# Fitting a helical minibinder to acylphosphatase-1

A phenylalanine on a loop, with lysines and arginines nearby, marked this site on the enzyme acylphosphatase-1. Every structure and effect described here came from computation, and none was confirmed by experiment.

The target sequence: MAEGNTLISVDYEIFGKVQGVFFRKHTQAEGKKLGLVGWVQNTDRGTVQGQLQGPISKVRHMQEWLETRGSPKSHIDKANFNNEKVILKLDYSDFQIVK

The starting binder, 94 residues long: SNLREYLKNFSKKEIIKILRKSIKKAKRYAKKYMKDEEKRKYALTNLKNAMEFLEEEGEKMSDEDLYDFVEDVIEALRRQKMYEVVEELEKELQ

Backbone model:
């Protein structure tokens, strides 16, 4: 399986000071910058969740960003990633904020 | 209603003042009326974060970012079912 051309899908949930600090806006911007598609959403439990899809290398860069950086005023306590799988095509056309 | 159109009629300082008042009102609402301890804790944490961001970044935000922030606050209040607080906030921004 060629890592550079392989598309993957990964679910995520981010814990910390991540709501009310433009985290979704910055996640969308970073995802688009990396050429990824997916979505990002605030939860009723104070976290931010979503899904990333794209080339493996770009998804790994995004995962690191979600674990260590986030928006300027955010504080990331931890990031959980689940349901990683190889996909044959992207399921979305853009990176959307879901309300 | 067309909130962004109304927001253009206010200065940044006026918007920040109105938001500060609304966030404080939302905190009182959560403490007085929300009975589920876990939901109340999440609501109060969100409101604390929003107030801190507003105080630290409010004057520095572009107008468009400030309008986005107002919309994010309203979304959060609606998610917490604080409809009376939303109604009052929207009324003050007219």
């Amino acid at each position: 399986m060629a890592e550079g051309n392989t598309l993957i899908s990964v679910d995520y949930e981010i814990f910390g000071k991540v709501q009310g600090v433009f985290f979704r806006k910055h996640t969308q911007a970073e995802g688009k910058k990396l050429g990824l598609v997916g979505w990002v959403q605030n939860t009723d439990r104070g976290t931010v969740q979503g899904q990333l899809q794209g080339p493996i290398s770009k998804v790994r860069h995004m995962q690191e960003w979600l674990e260590t950086r986030g928006s300027p005023k955010s504080h990331i306590d931890k990031a959980n990633f689940n349901n990683e799988k190889v996909i044959l095509k992207l399921d979305y056309s853009d990176f959307q904020i879901v309300k | 209603s067309n909130l962004r159109e109304y927001l253009k009629n206010f200065s940044k300082k006026e918007i920040i003042k109105i938001l500060r008042k609304s966030i404080k009102k939302a905190k009182r609402y959560a403490k007085k009326y929300m009975k589920d301890e876990e939901k109340r804790k999440y609501a109060l944490t969100n409101l604390k974060n929003a107030m801190e961001f507003l105080e630290e970044e409010g004057e520095k935000m572009s107008d468009e970012d400030l309008y986005d922030f107002v919309e994010d606050v309203i979304e959060a209040l609606r998610r917490q079912k604080m409809y009376e607080v939303v109604e009052e906030l929207e009324k003050e921004l007219q």

The binder's third and fourth helices met the target loop carrying that phenylalanine, Phe22, while acidic side chains reached toward target Lys17, Arg24, Lys25 and Lys73. Each trial made two changes to the parent, meaning the best binder so far, and was compared with it.

## The Phe22 loop and its charged surroundings

The first trial changed alanine 50 to isoleucine and phenylalanine 53 to histidine, both in helix 3. Ala50 had grazed target Gly20, while Phe53 lay against target Val21, Phe22 and Lys73. Against the target, this form was predicted to perform worse than the parent. Ile50 still only grazed Gly20, and His53 kept the old contacts and added a hydrogen bond to the Gly20 backbone. A more polar ring may have suited this oily patch less well.

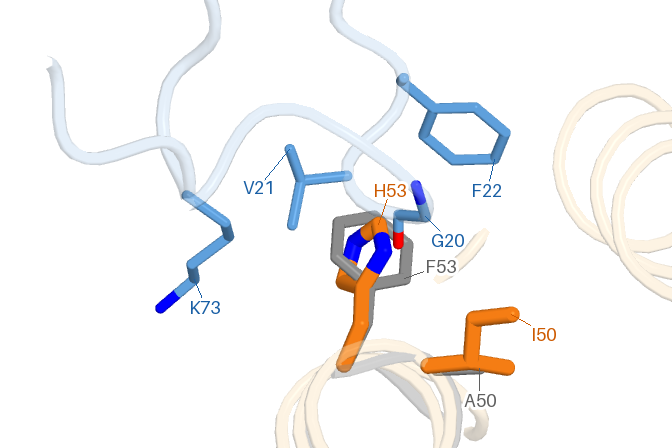
Phenylalanine 53 to histidine and alanine 50 to isoleucine, with old side chains gray, new ones orange, and target Gly20, Val21, Phe22 and Lys73 blue. Only one of the repeated predictions is pictured each time, with dashes for its possible hydrogen bonds; the discussion ignores those that don't recur across predictions.

The second trial changed methionine 61 to phenylalanine, in a loop touching target Phe22, and glutamate 75 to aspartate, in helix 4. Glu75 had formed a salt bridge with target Arg24 and rested against target Lys99. The pair made the binder bind worse in the prediction. Both new residues kept those contacts, but binder Arg79 lost its salt bridge with target Asp44 and touched target Asn42. The shorter acid may have shifted the helix.

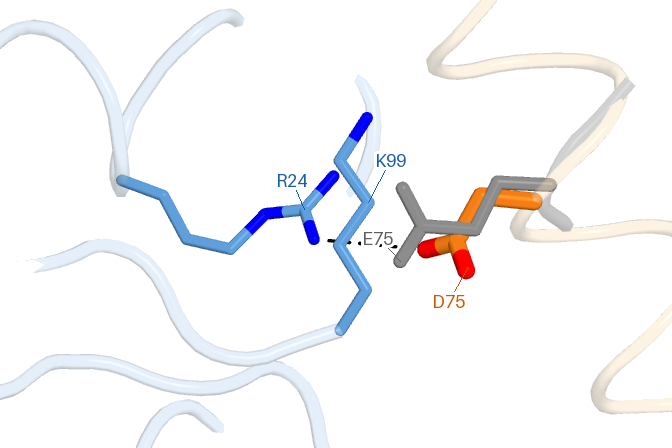
Glutamate 75 to aspartate, beside target Arg24 and Lys99.

The third trial changed asparagine 49 to aspartate, where helix 3 touched target Lys17, and glutamate 75 to glutamine, at the bridge to target Arg24. The variant's predicted affinity was far lower than the parent's. It could not be placed reliably on the target, so its contacts were unknown. Losing the charge opposite Arg24 was one plausible cause.

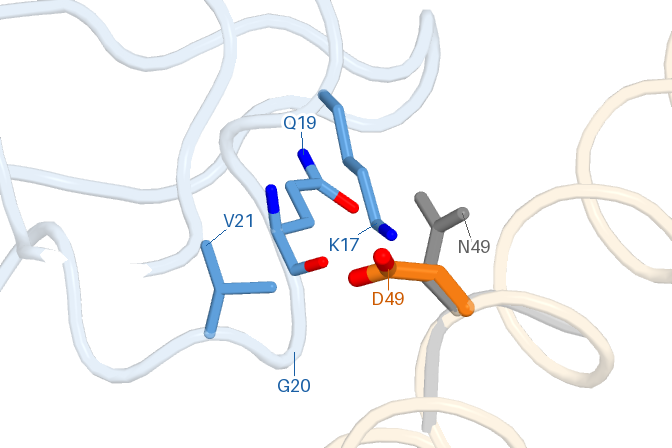
Asparagine 49 to aspartate, laid onto the parent's pose near target Lys17, Gln19, Gly20 and Val21.

The fourth trial changed threonine 45 to asparagine, at a helix 3 position without steady target contact, and glutamate 75 to aspartate, opposite target Arg24 and Lys99. Under these changes, computed affinity moved downward. Asn45 made no steady contact, and Asp75 bridged to Lys99 instead of Arg24. Binder Asn49 and Arg79 gained hydrogen bonds to the target backbone, apparently too little to offset leaving Arg24.

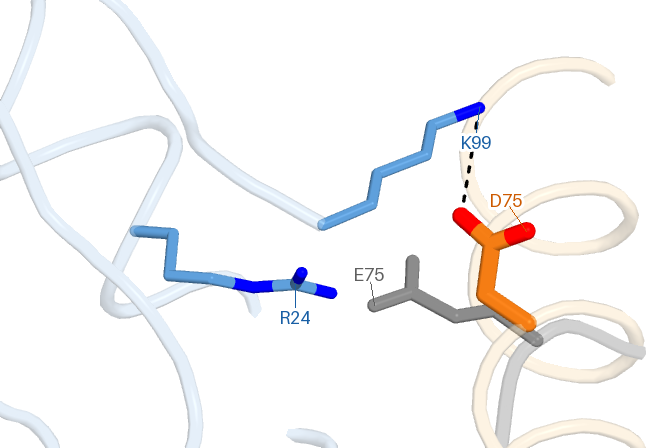
Glutamate 75 to aspartate, with target Arg24 and Lys99.

## Helix 3, from target Lys73 to Asp44

The fifth trial changed glutamate 56 to glutamine and glutamate 57 to aspartate. Both glutamates had formed salt bridges with target Lys73, and Glu57 also lay against it. This form was predicted to perform far worse than the parent. Gln56 scarcely reached the lysine, while Asp57 kept only the bridge. Lys73 may have needed two acidic partners.

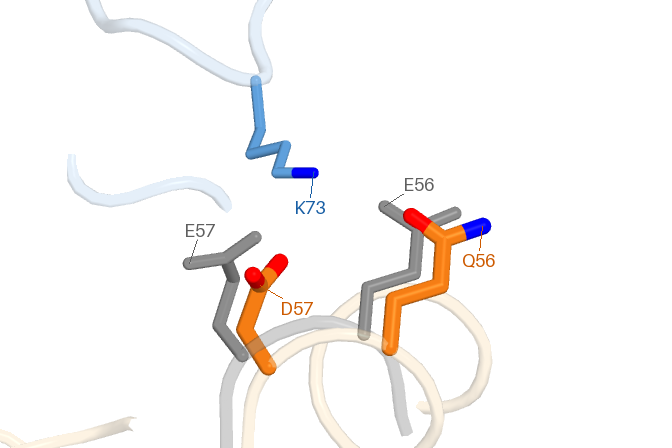
Glutamate 56 to glutamine and glutamate 57 to aspartate, around target Lys73.

The sixth trial changed tyrosine 42 to glutamine and phenylalanine 53 to glutamate. Tyr42 had covered target Asp44, Arg45 and Gly46, and Phe53 the patch around target Val21 and Phe22. The pair made modelled binding far worse, and no dependable bound arrangement emerged. Burying a charge against nonpolar side chains is costly, which made Glu53 a likely contributor.

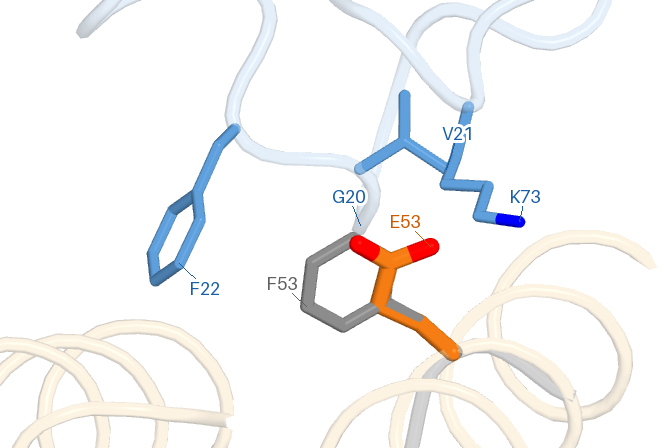
Phenylalanine 53 to glutamate, laid onto the parent's pose near target Gly20, Val21, Phe22 and Lys73.

The seventh trial changed tyrosine 42 to asparagine, facing target Asp44 through Gly46, and glutamine 80 to phenylalanine, at a helix 4 position without steady target contact. The variant's predicted affinity was higher, and it became the parent. Binder Asn42 hydrogen-bonded to the Asp44 backbone and touched target Arg45, while binder Asn49 gained a hydrogen bond to the backbone of target Gln19. A short amide may have fitted this turn better than a bulky ring, though Phe80, still without steady contact, could have helped indirectly.

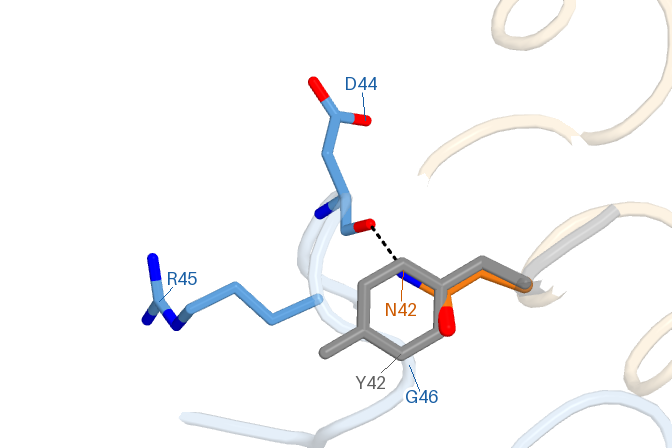
Tyrosine 42 to asparagine, beside target Asp44, Arg45 and Gly46.

The eighth trial changed alanine 50 to phenylalanine and phenylalanine 53 to tyrosine. Ala50 had skimmed target Gly20, and Phe53 had met target Val21, Phe22 and Lys73. Under these changes, computed affinity moved upward, and both were carried forward. Phe50 settled against Gly20, and Tyr53 kept the old ring's partners. Binder Asn46 and Asn49 also gained contacts with Gly20, and binder Asp72 met Phe22 as Met61 left it. Glycine has no side chain, so a large ring may have filled space above it.

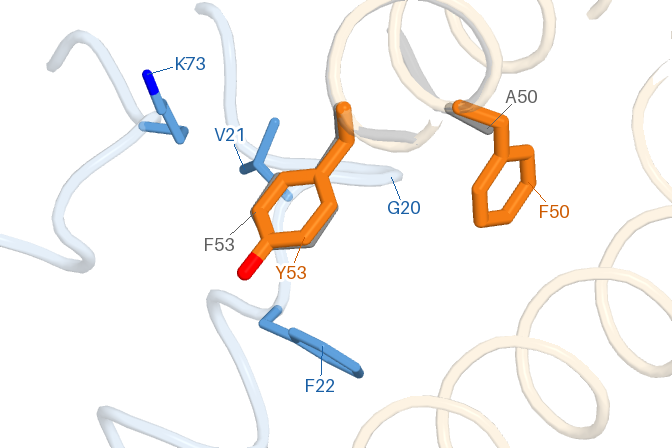
Alanine 50 to phenylalanine and phenylalanine 53 to tyrosine, with target Gly20, Val21, Phe22 and Lys73.

## Helix 4, facing target Arg24 and Lys25

The ninth trial changed aspartate 72 to tyrosine and glutamate 75 to glutamine. Both acids had bridged to target Arg24, with Asp72 also touching target Phe22. This form was predicted to perform far worse than the new parent. Its placement was uncertain, plausibly because Arg24 had lost both acidic partners.

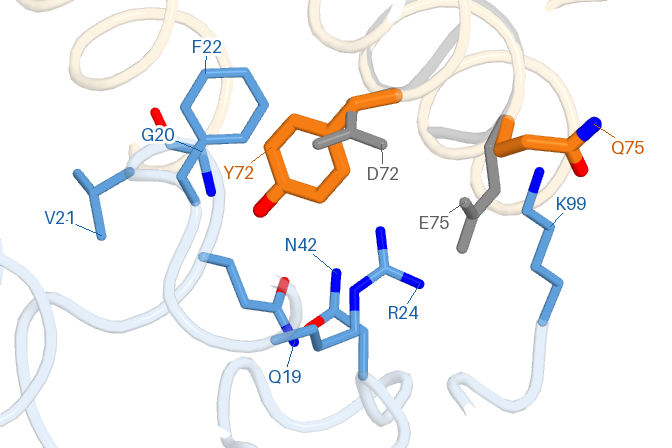
Aspartate 72 to tyrosine and glutamate 75 to glutamine, laid onto the parent's pose near target Phe22, Arg24 and Lys99.

The tenth trial changed phenylalanine 69 to leucine, against target Phe22, and glutamate 75 to arginine, opposite target Arg24. Together they made predicted binding far worse. Leu69 still touched Phe22, but Arg75 lost the bridge and only brushed target Lys99, while hydrogen bonds along helix 3 rearranged. Repulsion among positive charges was a likely reason.

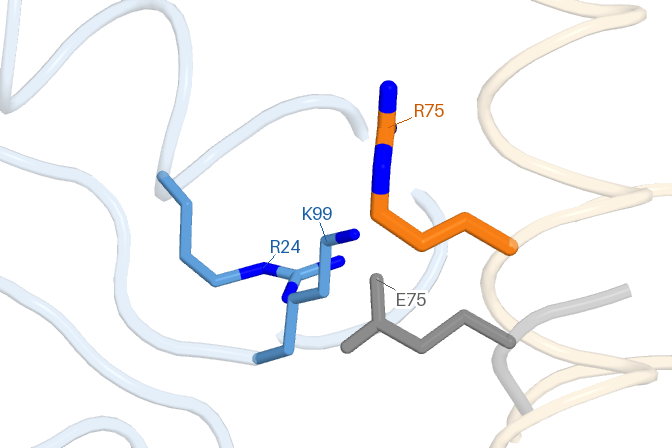
Glutamate 75 to arginine, beside target Arg24 and Lys99.

The eleventh trial changed tyrosine 33 to asparagine in helix 2 and leucine 77 to methionine in helix 4. Neither had touched the target steadily. Predicted affinity seemed about the same, and the parent was kept. The new residues also stayed off the interface, which probably explained the tolerance, although binder Arg79 no longer lay against target Asp44.

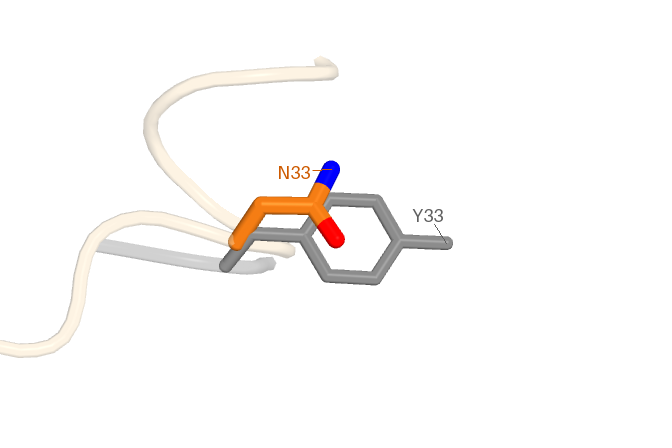
Tyrosine 33 to asparagine, with no target residue near enough to draw.

The twelfth trial changed phenylalanine 69 to valine and glutamate 75 to glutamine, at the contacts with target Phe22 and Arg24 respectively. Computed affinity moved sharply downward. Gln75 offered Arg24 a hydrogen bond in place of the salt bridge. Val69 still reached Phe22, but binder Asp68 no longer did, and binder Tyr53 left target Val21. Lost charge and looser packing may both have mattered.

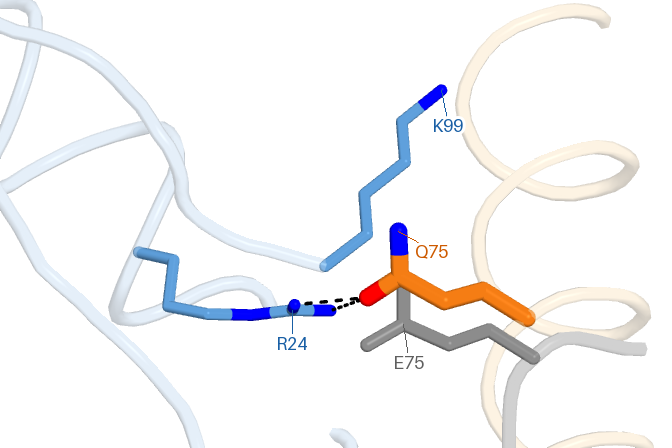
Glutamate 75 to glutamine, beside target Arg24 and Lys99.

The thirteenth trial changed aspartate 65 to phenylalanine and glutamate 71 to arginine. Asp65 had bridged to target Lys25, while Glu71 had no steady partner. Against the target, this form was predicted to perform far worse. Phe65 lay against target Phe22 and Lys25, Arg71 found no steady contact, and binder Asn46 lost its hydrogen bond to target Gly20. The new packing probably could not make up for a less negative helix facing a basic surface.

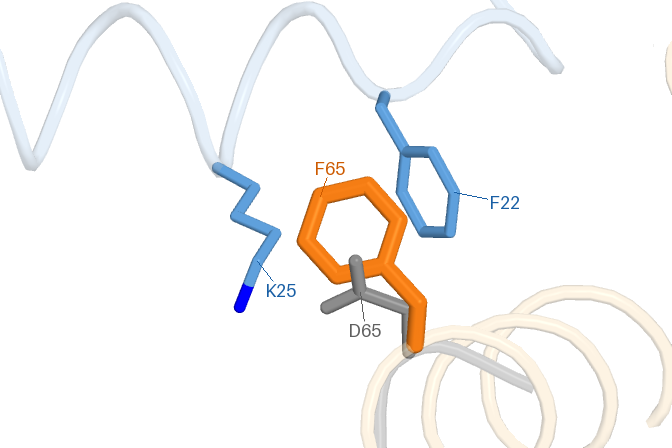
Aspartate 65 to phenylalanine, beside target Phe22 and Lys25.

## Both flanks of the Phe22 loop

The fourteenth trial changed tyrosine 53 to phenylalanine and glutamate 57 to aspartate. Both had touched target Lys73, and Tyr53 also met target Val21 and Phe22. The pair left predicted binding about the same, so the parent stayed. Phe53 kept the ring contacts and Asp57 kept the salt bridge. Unless opposing effects cancelled, neither the hydroxyl nor the longer acid mattered much. That hinted at Gln56 behind the fifth trial's loss and Phe50 behind the eighth's gain, though neither was tested alone.

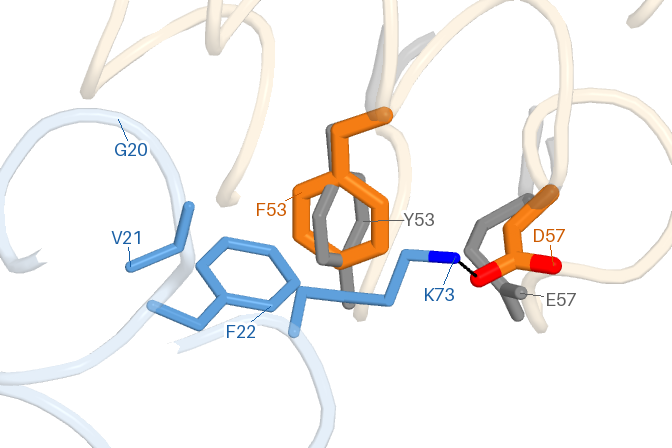
Tyrosine 53 to phenylalanine and glutamate 57 to aspartate, with target Gly20, Val21, Phe22 and Lys73.

The fifteenth trial changed aspartate 65 to tryptophan, at the bridge to target Lys25, and phenylalanine 69 to isoleucine, against target Phe22. The variant's expected affinity was far lower. Trp65 spread over target Phe22, Lys25 and His26, and Ile69 still touched Phe22, but binder Tyr53 left target Val21 and binder Arg79 lost its bridge to target Asp44. Broader contact apparently did not replace the missing acid and ring.

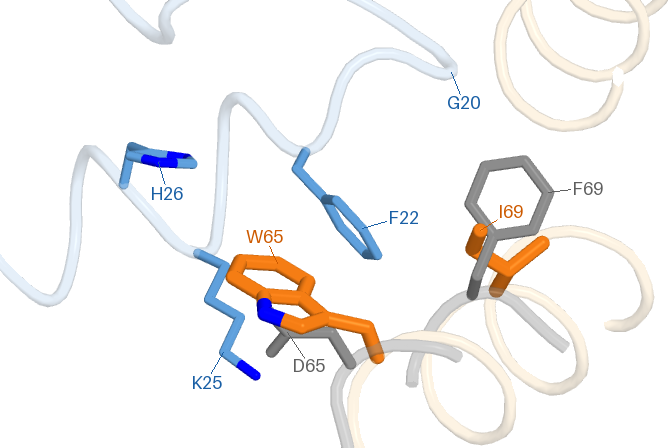
Aspartate 65 to tryptophan and phenylalanine 69 to isoleucine, with target Gly20, Phe22, Lys25 and His26.

The sixteenth trial changed asparagine 49 to aspartate and glutamate 75 to aspartate. Asn49 had touched target Lys17 and Gly20 and hydrogen-bonded to the target's Gln19 backbone, while Glu75 bridged to target Arg24. Modelled affinity moved steeply downward. Asp49 kept only Lys17, Asp75 lost Arg24, and binder Asn46 lost its bonds to Gln19 and Gly20. New contacts, including a bridge from binder Glu71 to target Lys99, did not compensate. Unlike asparagine's amide, a carboxylate cannot donate a hydrogen bond, which may have unsettled the network on the loop.

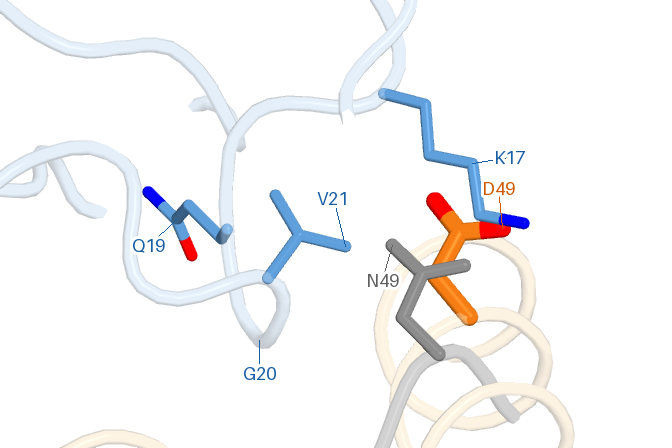
Asparagine 49 to aspartate, beside target Lys17, Gln19, Gly20 and Val21.

The seventeenth trial changed glutamate 57 to tryptophan and glutamate 75 to glutamine, at the bridges to target Lys73 and Arg24 respectively. This form was predicted to perform far worse than the parent, and its position on the target was unresolved. Removing an acid from each helix probably weakened both flanks at once.

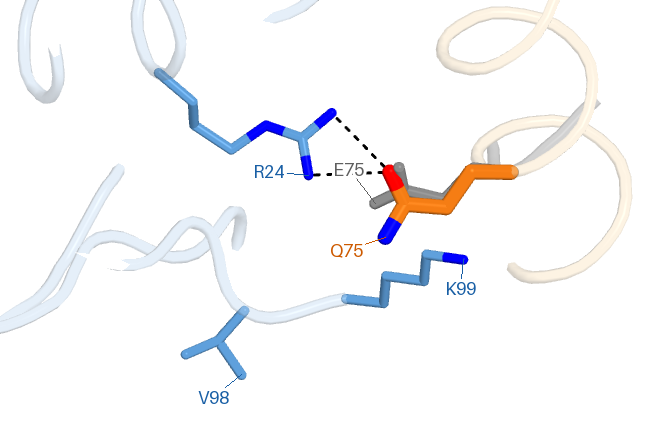
Glutamate 75 to glutamine, with target Arg24, Val98 and Lys99.

## The whole interface

The best design came from the eighth trial and was predicted to bind far better than the start. It carried tyrosine 42 to asparagine, alanine 50 to phenylalanine, phenylalanine 53 to tyrosine and glutamine 80 to phenylalanine.

Its sequence: SNLREYLKNFSKKEIIKILRKSIKKAKRYAKKYMKDEEKRKNALTNLKNFMEYLEEEGEKMSDEDLYDFVEDVIEALRRFKMYEVVEELEKELQ

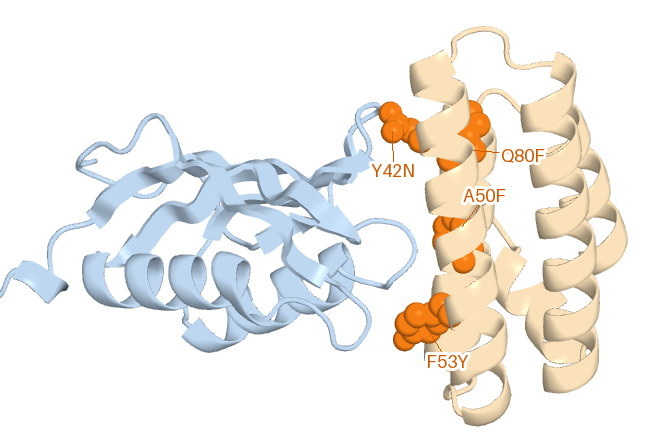
The final complex, with the target pale blue, the binder pale orange and side chains that differ from the start as orange spheres.

The predictions favored aromatic rings at binder positions 50, 53 and 69, covering target Gly20, Val21 and Phe22, with either tyrosine or phenylalanine at 53. Beside these, they favored asparagines at binder positions 42, 46 and 49, hydrogen-bonded to the target's loop backbones.

Around that center, they favored binder acids facing target bases: Glu56 and either acid at 57 for Lys73, Asp65 for Lys25, and Asp72 and Glu75 for Arg24. Binder Glu52, Asp68 and Arg79 added salt bridges but, like Asn46, were never varied. Because changes came in pairs, individual assignments remained inferences, the most consistent being that every variant replacing Glu75 fared worse. The predictions argued against shortening, neutralizing or reversing that charge, trading other bridging acids for bulky rings, putting an acid at 49 or 53, and shrinking Phe69.